The starting design is a nanobody that sits against a mostly helical surface of a Bacillaceae transposase/invertase (TIGR01784 family).

Target sequence, possibly a single domain: MLRRKDLLTTTELLEVRKLQNLILGSNSIFKTKRLERRIYEICENAEKRYHEFKGVKNERMDEISRIQDARREGKKEGVKEVVMALRNSGMQLKEISSYTHIDVQELELLLKE

Starting nanobody: QVQLQESGGGLVQAGGSLRLSCAASERSVQSMERGWFRQAPGREREFLAQIDDSDGETYYAESVKDRTTISRDNAKNTVYLEMNNLNADDTGIYFCAAWEWDDFDIIITRVYWGQGTQVTVSS

Folding the sequences together gives this model.
Amino acid sequence: MLRRKDLLTTTELLEVRKLQNLILGSNSIFKTKRLERRIYEICENAEKRYHEFKGVKNERMDEISRIQDARREGKKEGVKEVVMALRNSGMQLKEISSYTHIDVQELELLLKE
Amino acid sequence: QVQLQESGGGLVQAGGSLRLSCAASERSVQSMERGWFRQAPGREREFLAQIDDSDGETYYAESVKDRTTISRDNAKNTVYLEMNNLNADDTGIYFCAAWEWDDFDIIITRVYWGQGTQVTVSS
């Protein structure tokens, strides 16, 4: 599974680190939200670049589909694994919801799958 | 609960050097980003330096890069900040921190701060 930071160029990674350090030092919720949005945009552009690059480099559509499916499957399974591990350690769904920012109803559905 | 404790602050002459230590109560911080910030009166905390536990890379604020070193000693669960050629603008409270980011959304998931140690540079 590819992490968003693995898709960044060296320049982009330095910019994200600068933004993260400004967030850590900030006392302002408005500044923090603006800086987080900028990080999200950088990561979103990197993901778009990665998919466009893979489309150009891949000779076959089935390779693109397999990569995308593995990312979706890995991301969903990774979240489920963390949720299951936390529950098995004795955490209630309400506590897990507060840590993950996933609604309790969504956690219940995730665990049923 | 993670506790971070800074030491090594105090009064320093201009042109002198500073060595701060940050001891952590839990080894769980060894998988976290560790770093140093400082705060002058009336200003937000300013990033100084960080060490990335995943690959050991160091990163510095441009304003202090040429005179600052961050290092770690995992056996002591401690991170150090050295800064040379101090001036009056370096006066402030120095904080160490440990933090994590969510790999998918680039969101801070946990942050721990030390209590801070005062550094005063006399001219």

Residues are numbered sequentially along each chain, not by an antibody scheme. Nothing here is measured; structures and binding outcomes alike are predictions.

In the binder's framework, F37 covers target L24 and G25, while E44 forms a salt bridge with target K31. CDR2 meets target L14, R17 and N21, and CDR3 reaches the target's N-terminus, Q20, L24 and C43. Each step modifies the parent, meaning the best design so far.

## Step 1: W101L

Does W101L, in CDR3, reduce predicted affinity? No, it raises it, and this design becomes the parent. Tryptophan rests on target Q20, which leucine only grazes. Binder E33 loses its salt bridge to target R17, but binder F104, D105 and I108 gain contacts with target R3, K5 and I23, respectively. The smaller side chain may let the loop settle better.

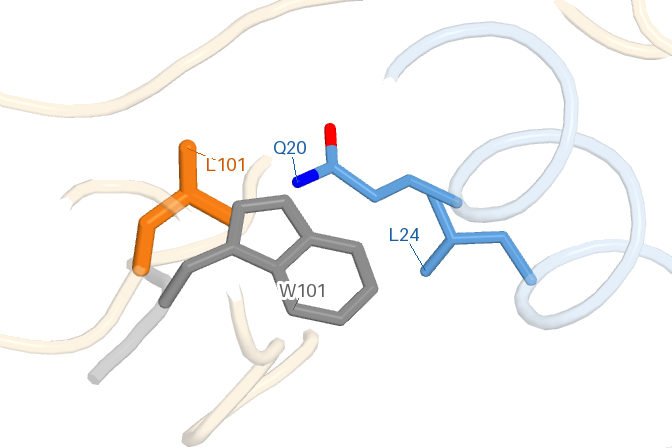
W101L beside target Q20 and L24, with the old side chain gray, the new one orange and target residues blue. Throughout, dashed lines are the polar contacts of just the one model drawn; a bond that most other predictions lack is treated as absent in the text.

## Step 2: D52Q

Will D52Q, in CDR2, let the binder engage more strongly? No, it is predicted to bind about as strongly, so the parent stays. Neutral glutamine gives up aspartate's salt bridge and hardly meets target R17, suggesting that this charge pair is dispensable.

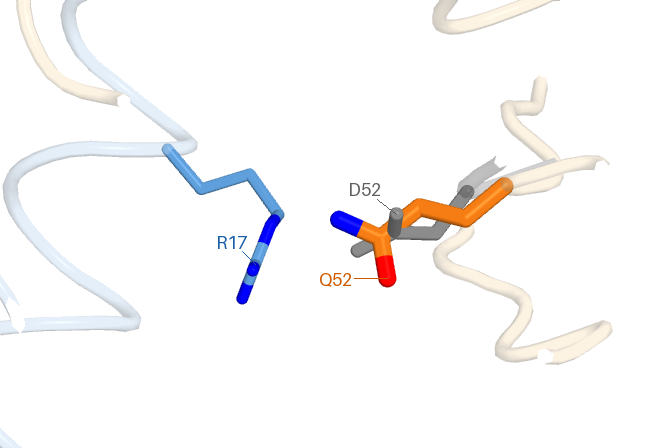
D52Q beside target R17.

## Step 3: D105E

Is the binder better, worse or equivalent with D105E in CDR3? Equivalent, by prediction, and the parent is unchanged. The longer acid keeps the salt bridge to target K5, although the backbone hydrogen bond to target Q20 goes.

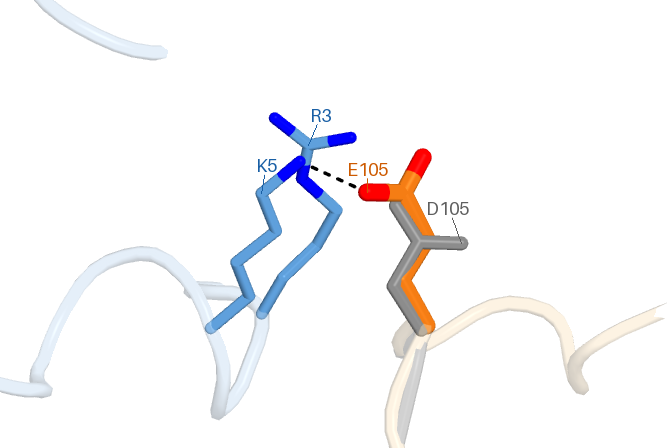
D105E with target R3 and K5.

## Step 4: I106H

Does I106H, in CDR3, reduce computed affinity? No, it leaves it about as is, and the parent stays. Histidine keeps isoleucine's contacts, adds target L8 and V16, and hydrogen-bonds to the backbone of target K5. Binder D105 loses its salt bridge to that lysine, perhaps offsetting the gains.

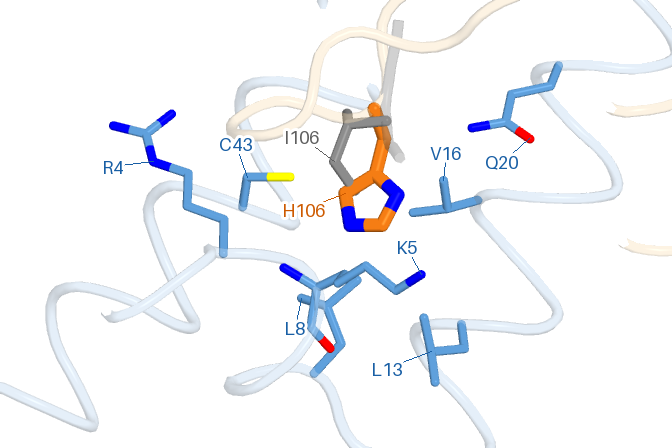
I106H among target K5, L8, V16, Q20 and C43.

## Step 5: F104N and I107F

Will F104N and I107F, both in CDR3, strengthen binding? Yes, predicted binding is stronger, and both are carried forward. At 104, phenylalanine lies against target R3 and R4; asparagine stays on R4 and hydrogen-bonds to its backbone, while its own backbone bonds to that of target K5. At 107, the larger ring extends contact from target Y40 to E36 and I39. Either substitution, or both, could account for the gain.

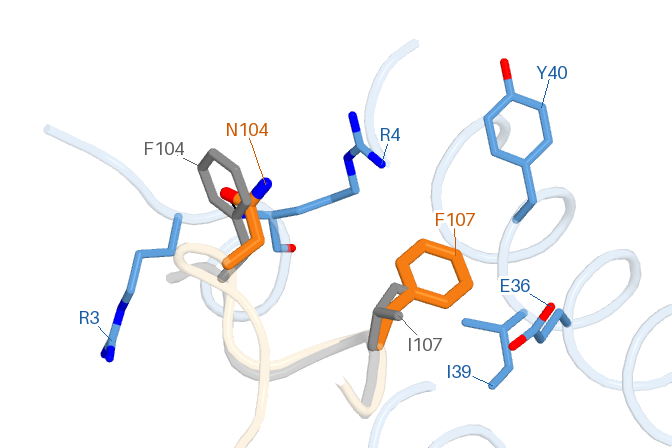
F104N and I107F with target R3, R4, E36, I39 and Y40.

## Step 6: V111N

Evaluate V111N, late in CDR3: better binder, worse or equivalent? Equivalent in the prediction, so valine stays. Both side chains rest on target L24, suggesting tolerance for a small polar residue. Binder N104 loses its backbone bond to target K5 without evident cost.

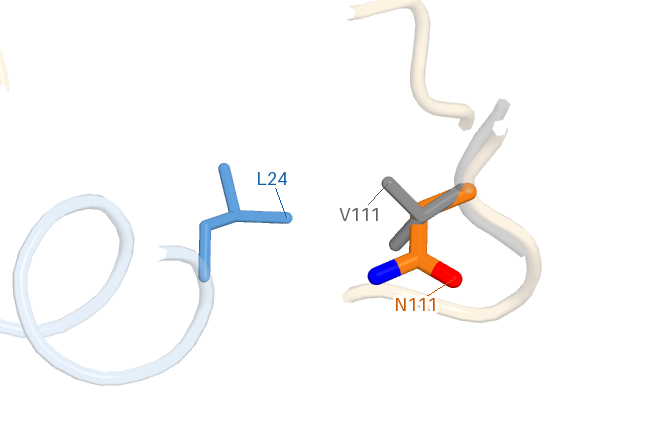
V111N beside target L24.

## Step 7: Q50L and W99I

Do Q50L in CDR2 and W99I in CDR3 reduce predicted affinity? Yes, sharply, and both are dropped. Leucine cannot form glutamine's hydrogen bond to target N21. Isoleucine still meets target L24 but offers less surface than tryptophan. Binder F37 also leaves target G25, and binder Y59 loses its hydrogen bond to target R17. Neither substitution can be singled out.

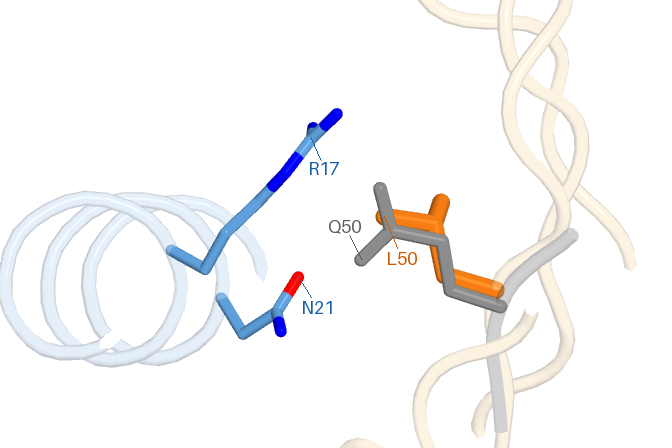
Q50L with target R17 and N21.

## Step 8: D53W, E100T and I106M

Will D53W in CDR2, with E100T and I106M in CDR3, tighten binding? Yes, predicted binding is stronger, and this becomes the parent. Positions 53 and 100 have no lasting target contact before or after. Flexible methionine keeps isoleucine's contacts and adds the hydrophobic target residues L8, V16 and I39. That is a plausible source of the gain, though it is not isolated. The improvement comes despite losses that include binder Q50's hydrogen bond to target N21.

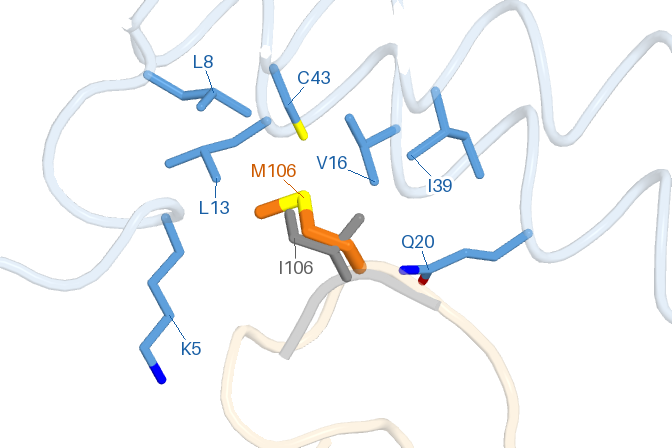
I106M among target K5, L8, V16, I39 and C43.

## Step 9: L101F and F107Y

Do L101F and F107Y make a better, worse or equivalent binder? A far worse one, by prediction, so the parent stands. F101 presses on target Q20, which leucine only brushes, while binder W113 leaves target L24. Y107 keeps target E36 but loses I39 and Y40, perhaps because its hydroxyl suits that nonpolar patch poorly.

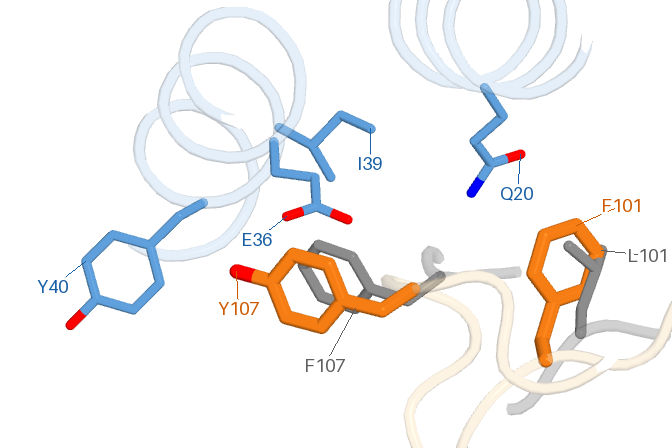
F107Y and L101F with target Q20, E36, I39 and Y40.

## Step 10: L101Y, D105E and F107S

Do L101Y, D105E and F107S lower modelled affinity? Yes, and none is kept. Tyrosine gains packing against target R17 and Q20, but binder D52 and Y59 lose their bonds to that arginine. Position 105 loses its salt bridge to target K5, and the small serine gives up target E36, I39 and Y40. D105E alone is neutral in an earlier parent, which casts suspicion on the other two.

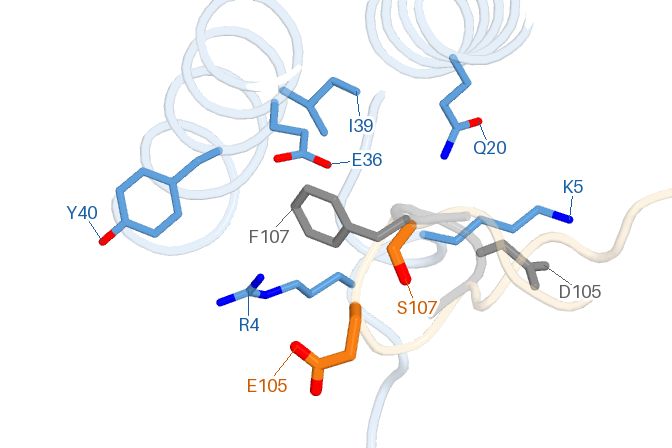
F107S and D105E with target R4, K5, Q20, E36, I39 and Y40.

## Step 11: L101I, D105N and I108M

Will L101I, D105N and I108M let CDR3 engage more strongly? No, predicted binding weakens, and the parent remains. I101 gains contact with target Q20, and M108 keeps target Q20, I23 and L24. Uncharged N105 loses the salt bridge to target K5 and the backbone bond to target Q20, while binder N104 releases target R4. A looser hold on the target's N-terminal segment may be responsible.

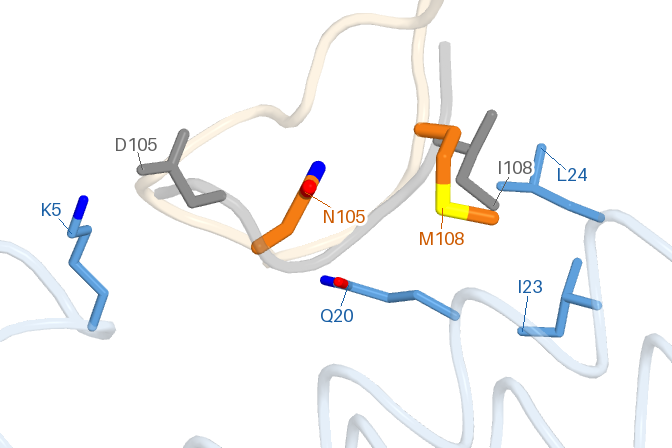
I108M and D105N with target K5, Q20, I23 and L24.

## Step 12: L101Y

Evaluate L101Y alone: better, worse or equivalent? A worse predicted binder, so leucine stays. Tyrosine adds packing and a hydrogen bond at target Q20, yet binder Y59 loses its hydrogen bond to target R17 and binder W113 leaves target L24. A ring here seems to gain local contact at the expense of the wider fit.

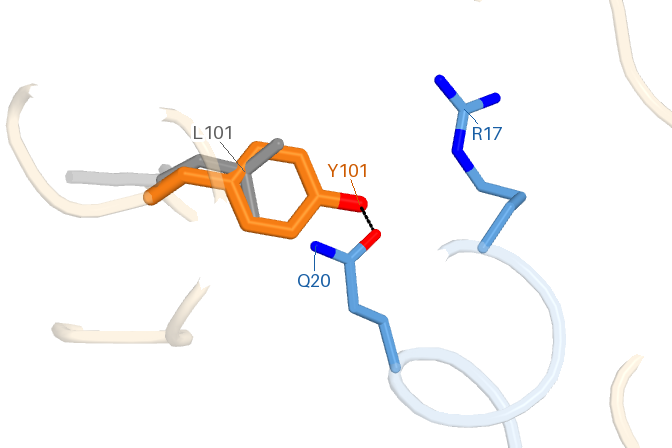
L101Y with target R17 and Q20.

## Step 13: N104W, D105Y and V111Y

Do N104W, D105Y and V111Y reduce expected affinity? Yes, greatly, and all are discarded. W104 retains only a hydrogen bond through its backbone to target R4. Y105 trades the salt bridge with target K5 for packing on target Y40 and C43, while Y111 still meets target L24. The binder shifts position, possibly because three bulky rings cannot fit the original arrangement.

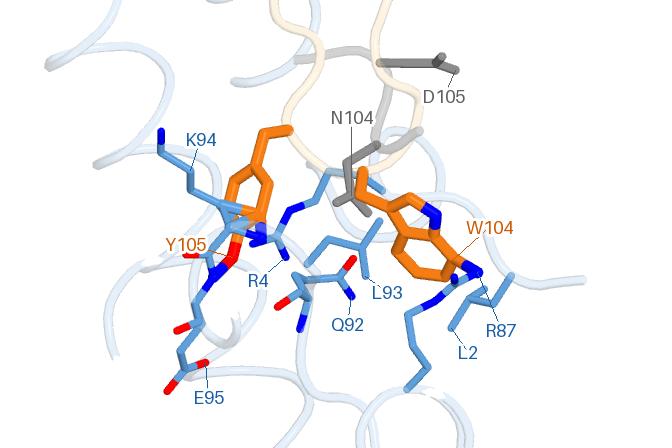
D105Y and N104W, with the old binder overlaid on the new pose, near target L2, R4, R87 and Q92 to E95.

## Step 14: D103S

Will D103S, in CDR3, make the binder hold more strongly? No, about as strongly in the prediction, and the parent is retained. Aspartate only skims target R3; serine hydrogen-bonds to it through the backbone. This side chain appears to matter little.

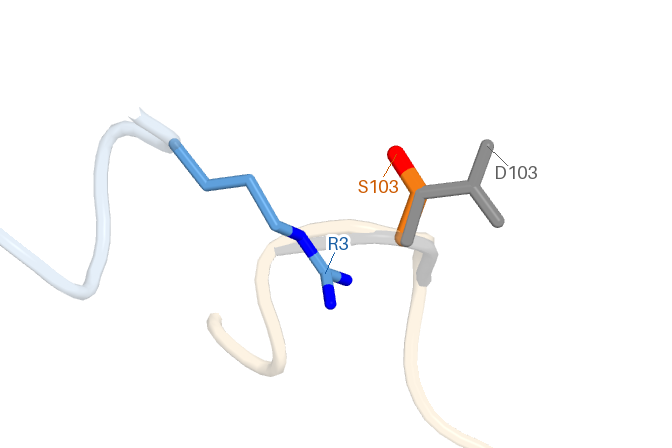
D103S beside target R3.

## Step 15: F107S

Is F107S alone better, worse or equivalent? It is predicted to bind worse, so phenylalanine stays. Serine loses the ring's packing against target E36, I39 and Y40 and finds no stable replacement. Binder N104 and D105 also lose bonds to target R4 and K5, suggesting that the ring helps position the loop.

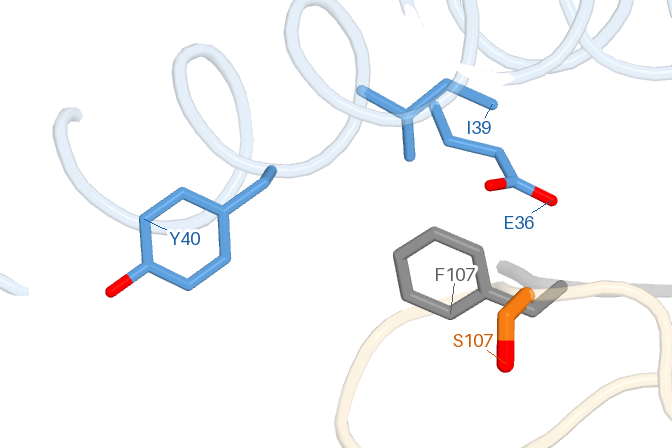
F107S with target E36, I39 and Y40.

## Step 16: D52Y and N104Y

Do D52Y and N104Y reduce computed affinity? Yes, by a large margin, and neither is kept. Y52 replaces the salt bridge to target R17 with packing and a hydrogen bond. Y104 hydrogen-bonds to target R4 and E47, but lacks asparagine's bond to the target backbone. Binder Y59 and D105 lose their bonds to target R17 and K5, so the added bulk may disturb its neighbours.

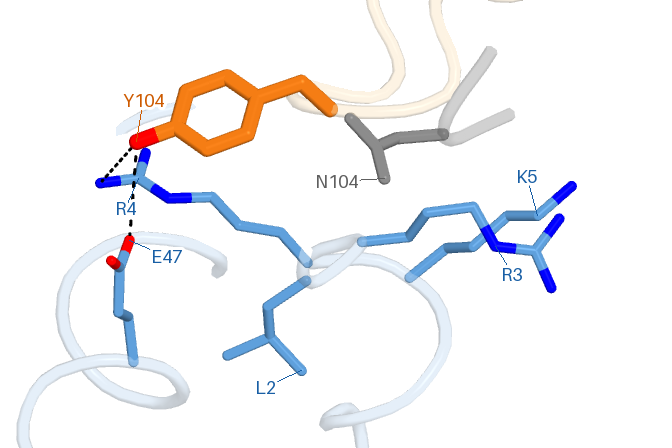
N104Y with target L2, R3, R4, K5 and E47.

## Step 17: D52F, N104S and I108V

Will D52F, N104S and I108V strengthen engagement? No, modelled binding is weaker, and the parent stands. F52 touches target R17 without a salt bridge, S104 touches target R4 without a hydrogen bond, and the shorter V108 no longer reaches target I23. Binder Y59 also leaves target R17. Any of these losses could contribute.

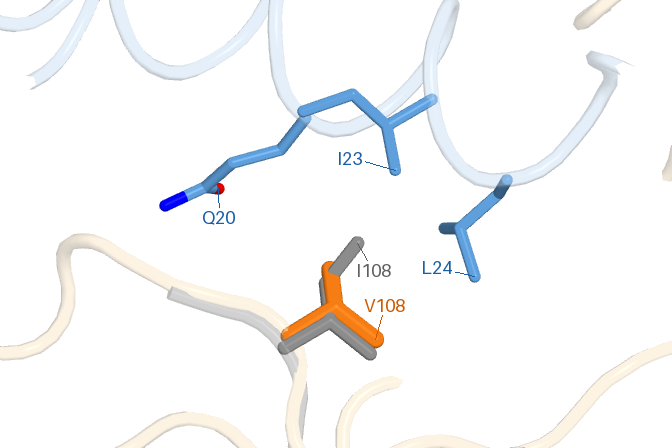
I108V with target Q20, I23 and L24.

## Step 18: L101F

Evaluate L101F alone: better, worse or equivalent? A worse binder by prediction, and it is dropped. Like tyrosine, phenylalanine gains packing on target Q20 while binder Y59 loses its bond to target R17 and binder W113 leaves target L24. The decline is smaller than in step 9, implying that F107Y adds its own cost there.

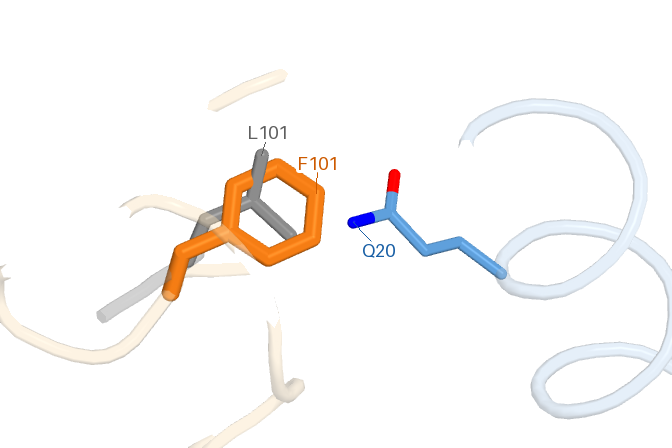
L101F beside target Q20.

## Step 19: M106Q, F107Y and V111P

Do M106Q, F107Y and V111P reduce predicted affinity? Yes, and the parent is kept. Polar glutamine gains a hydrogen bond to target R4 but loses methionine's packing on target K5, L8 and V16. Tyrosine again loses target Y40, and proline scarcely reaches target L24. Reduced hydrophobic packing is a likely cause, though the share of each substitution is unknown.

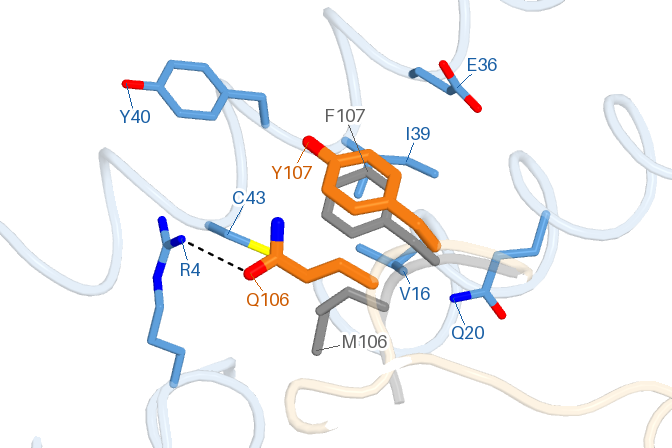
M106Q and F107Y with target R4, V16, E36, I39, Y40 and C43.

## What the predictions favor

The best design comes from step 8 and carries D53W, E100T, W101L, F104N, I106M and I107F. It is predicted to bind far better than the start, with moderate confidence in its modelled interface.

Final nanobody: QVQLQESGGGLVQAGGSLRLSCAASERSVQSMERGWFRQAPGREREFLAQIDWSDGETYYAESVKDRTTISRDNAKNTVYLEMNNLNADDTGIYFCAAWTLDDNDMFITRVYWGQGTQVTVSS

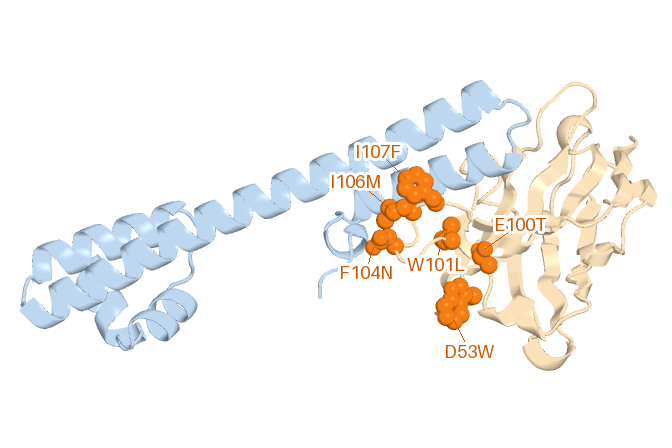
The whole final complex, with the target pale blue, the binder pale orange and side chains that differ from the start as orange spheres.

The predictions favor a hydrophobic stretch in CDR3: methionine at 106 reaching target L8, V16, I39 and C43, phenylalanine at 107 against target E36, I39 and Y40, and isoleucine at 108 on target Q20, I23 and L24. Just before it, they favor compact polar residues, with asparagine at 104 bonding to the backbone of target R4 and an acid at 105 facing target K5. Support for the choices at 104, 105, 106 and 108 comes mainly from combined substitutions, so it is less certain.

The rest of the interface is worth preserving: binder F37, W99, V111 and W113 around target L24, binder E44 and R45 along target G25 to N27 and K31, binder F47 on target N21, and binder Y59 on target L14 and R17. D52Q, D103S, D105E, I106H and V111N are each tolerated without predicted benefit.

Position 101 does best with leucine, and aromatic rings there are to be avoided even though they touch the target more. The predictions also disfavor serine and probably tyrosine at 107, the pairing of Q50L with W99I, and combinations that put large rings at 52, 104 or 105.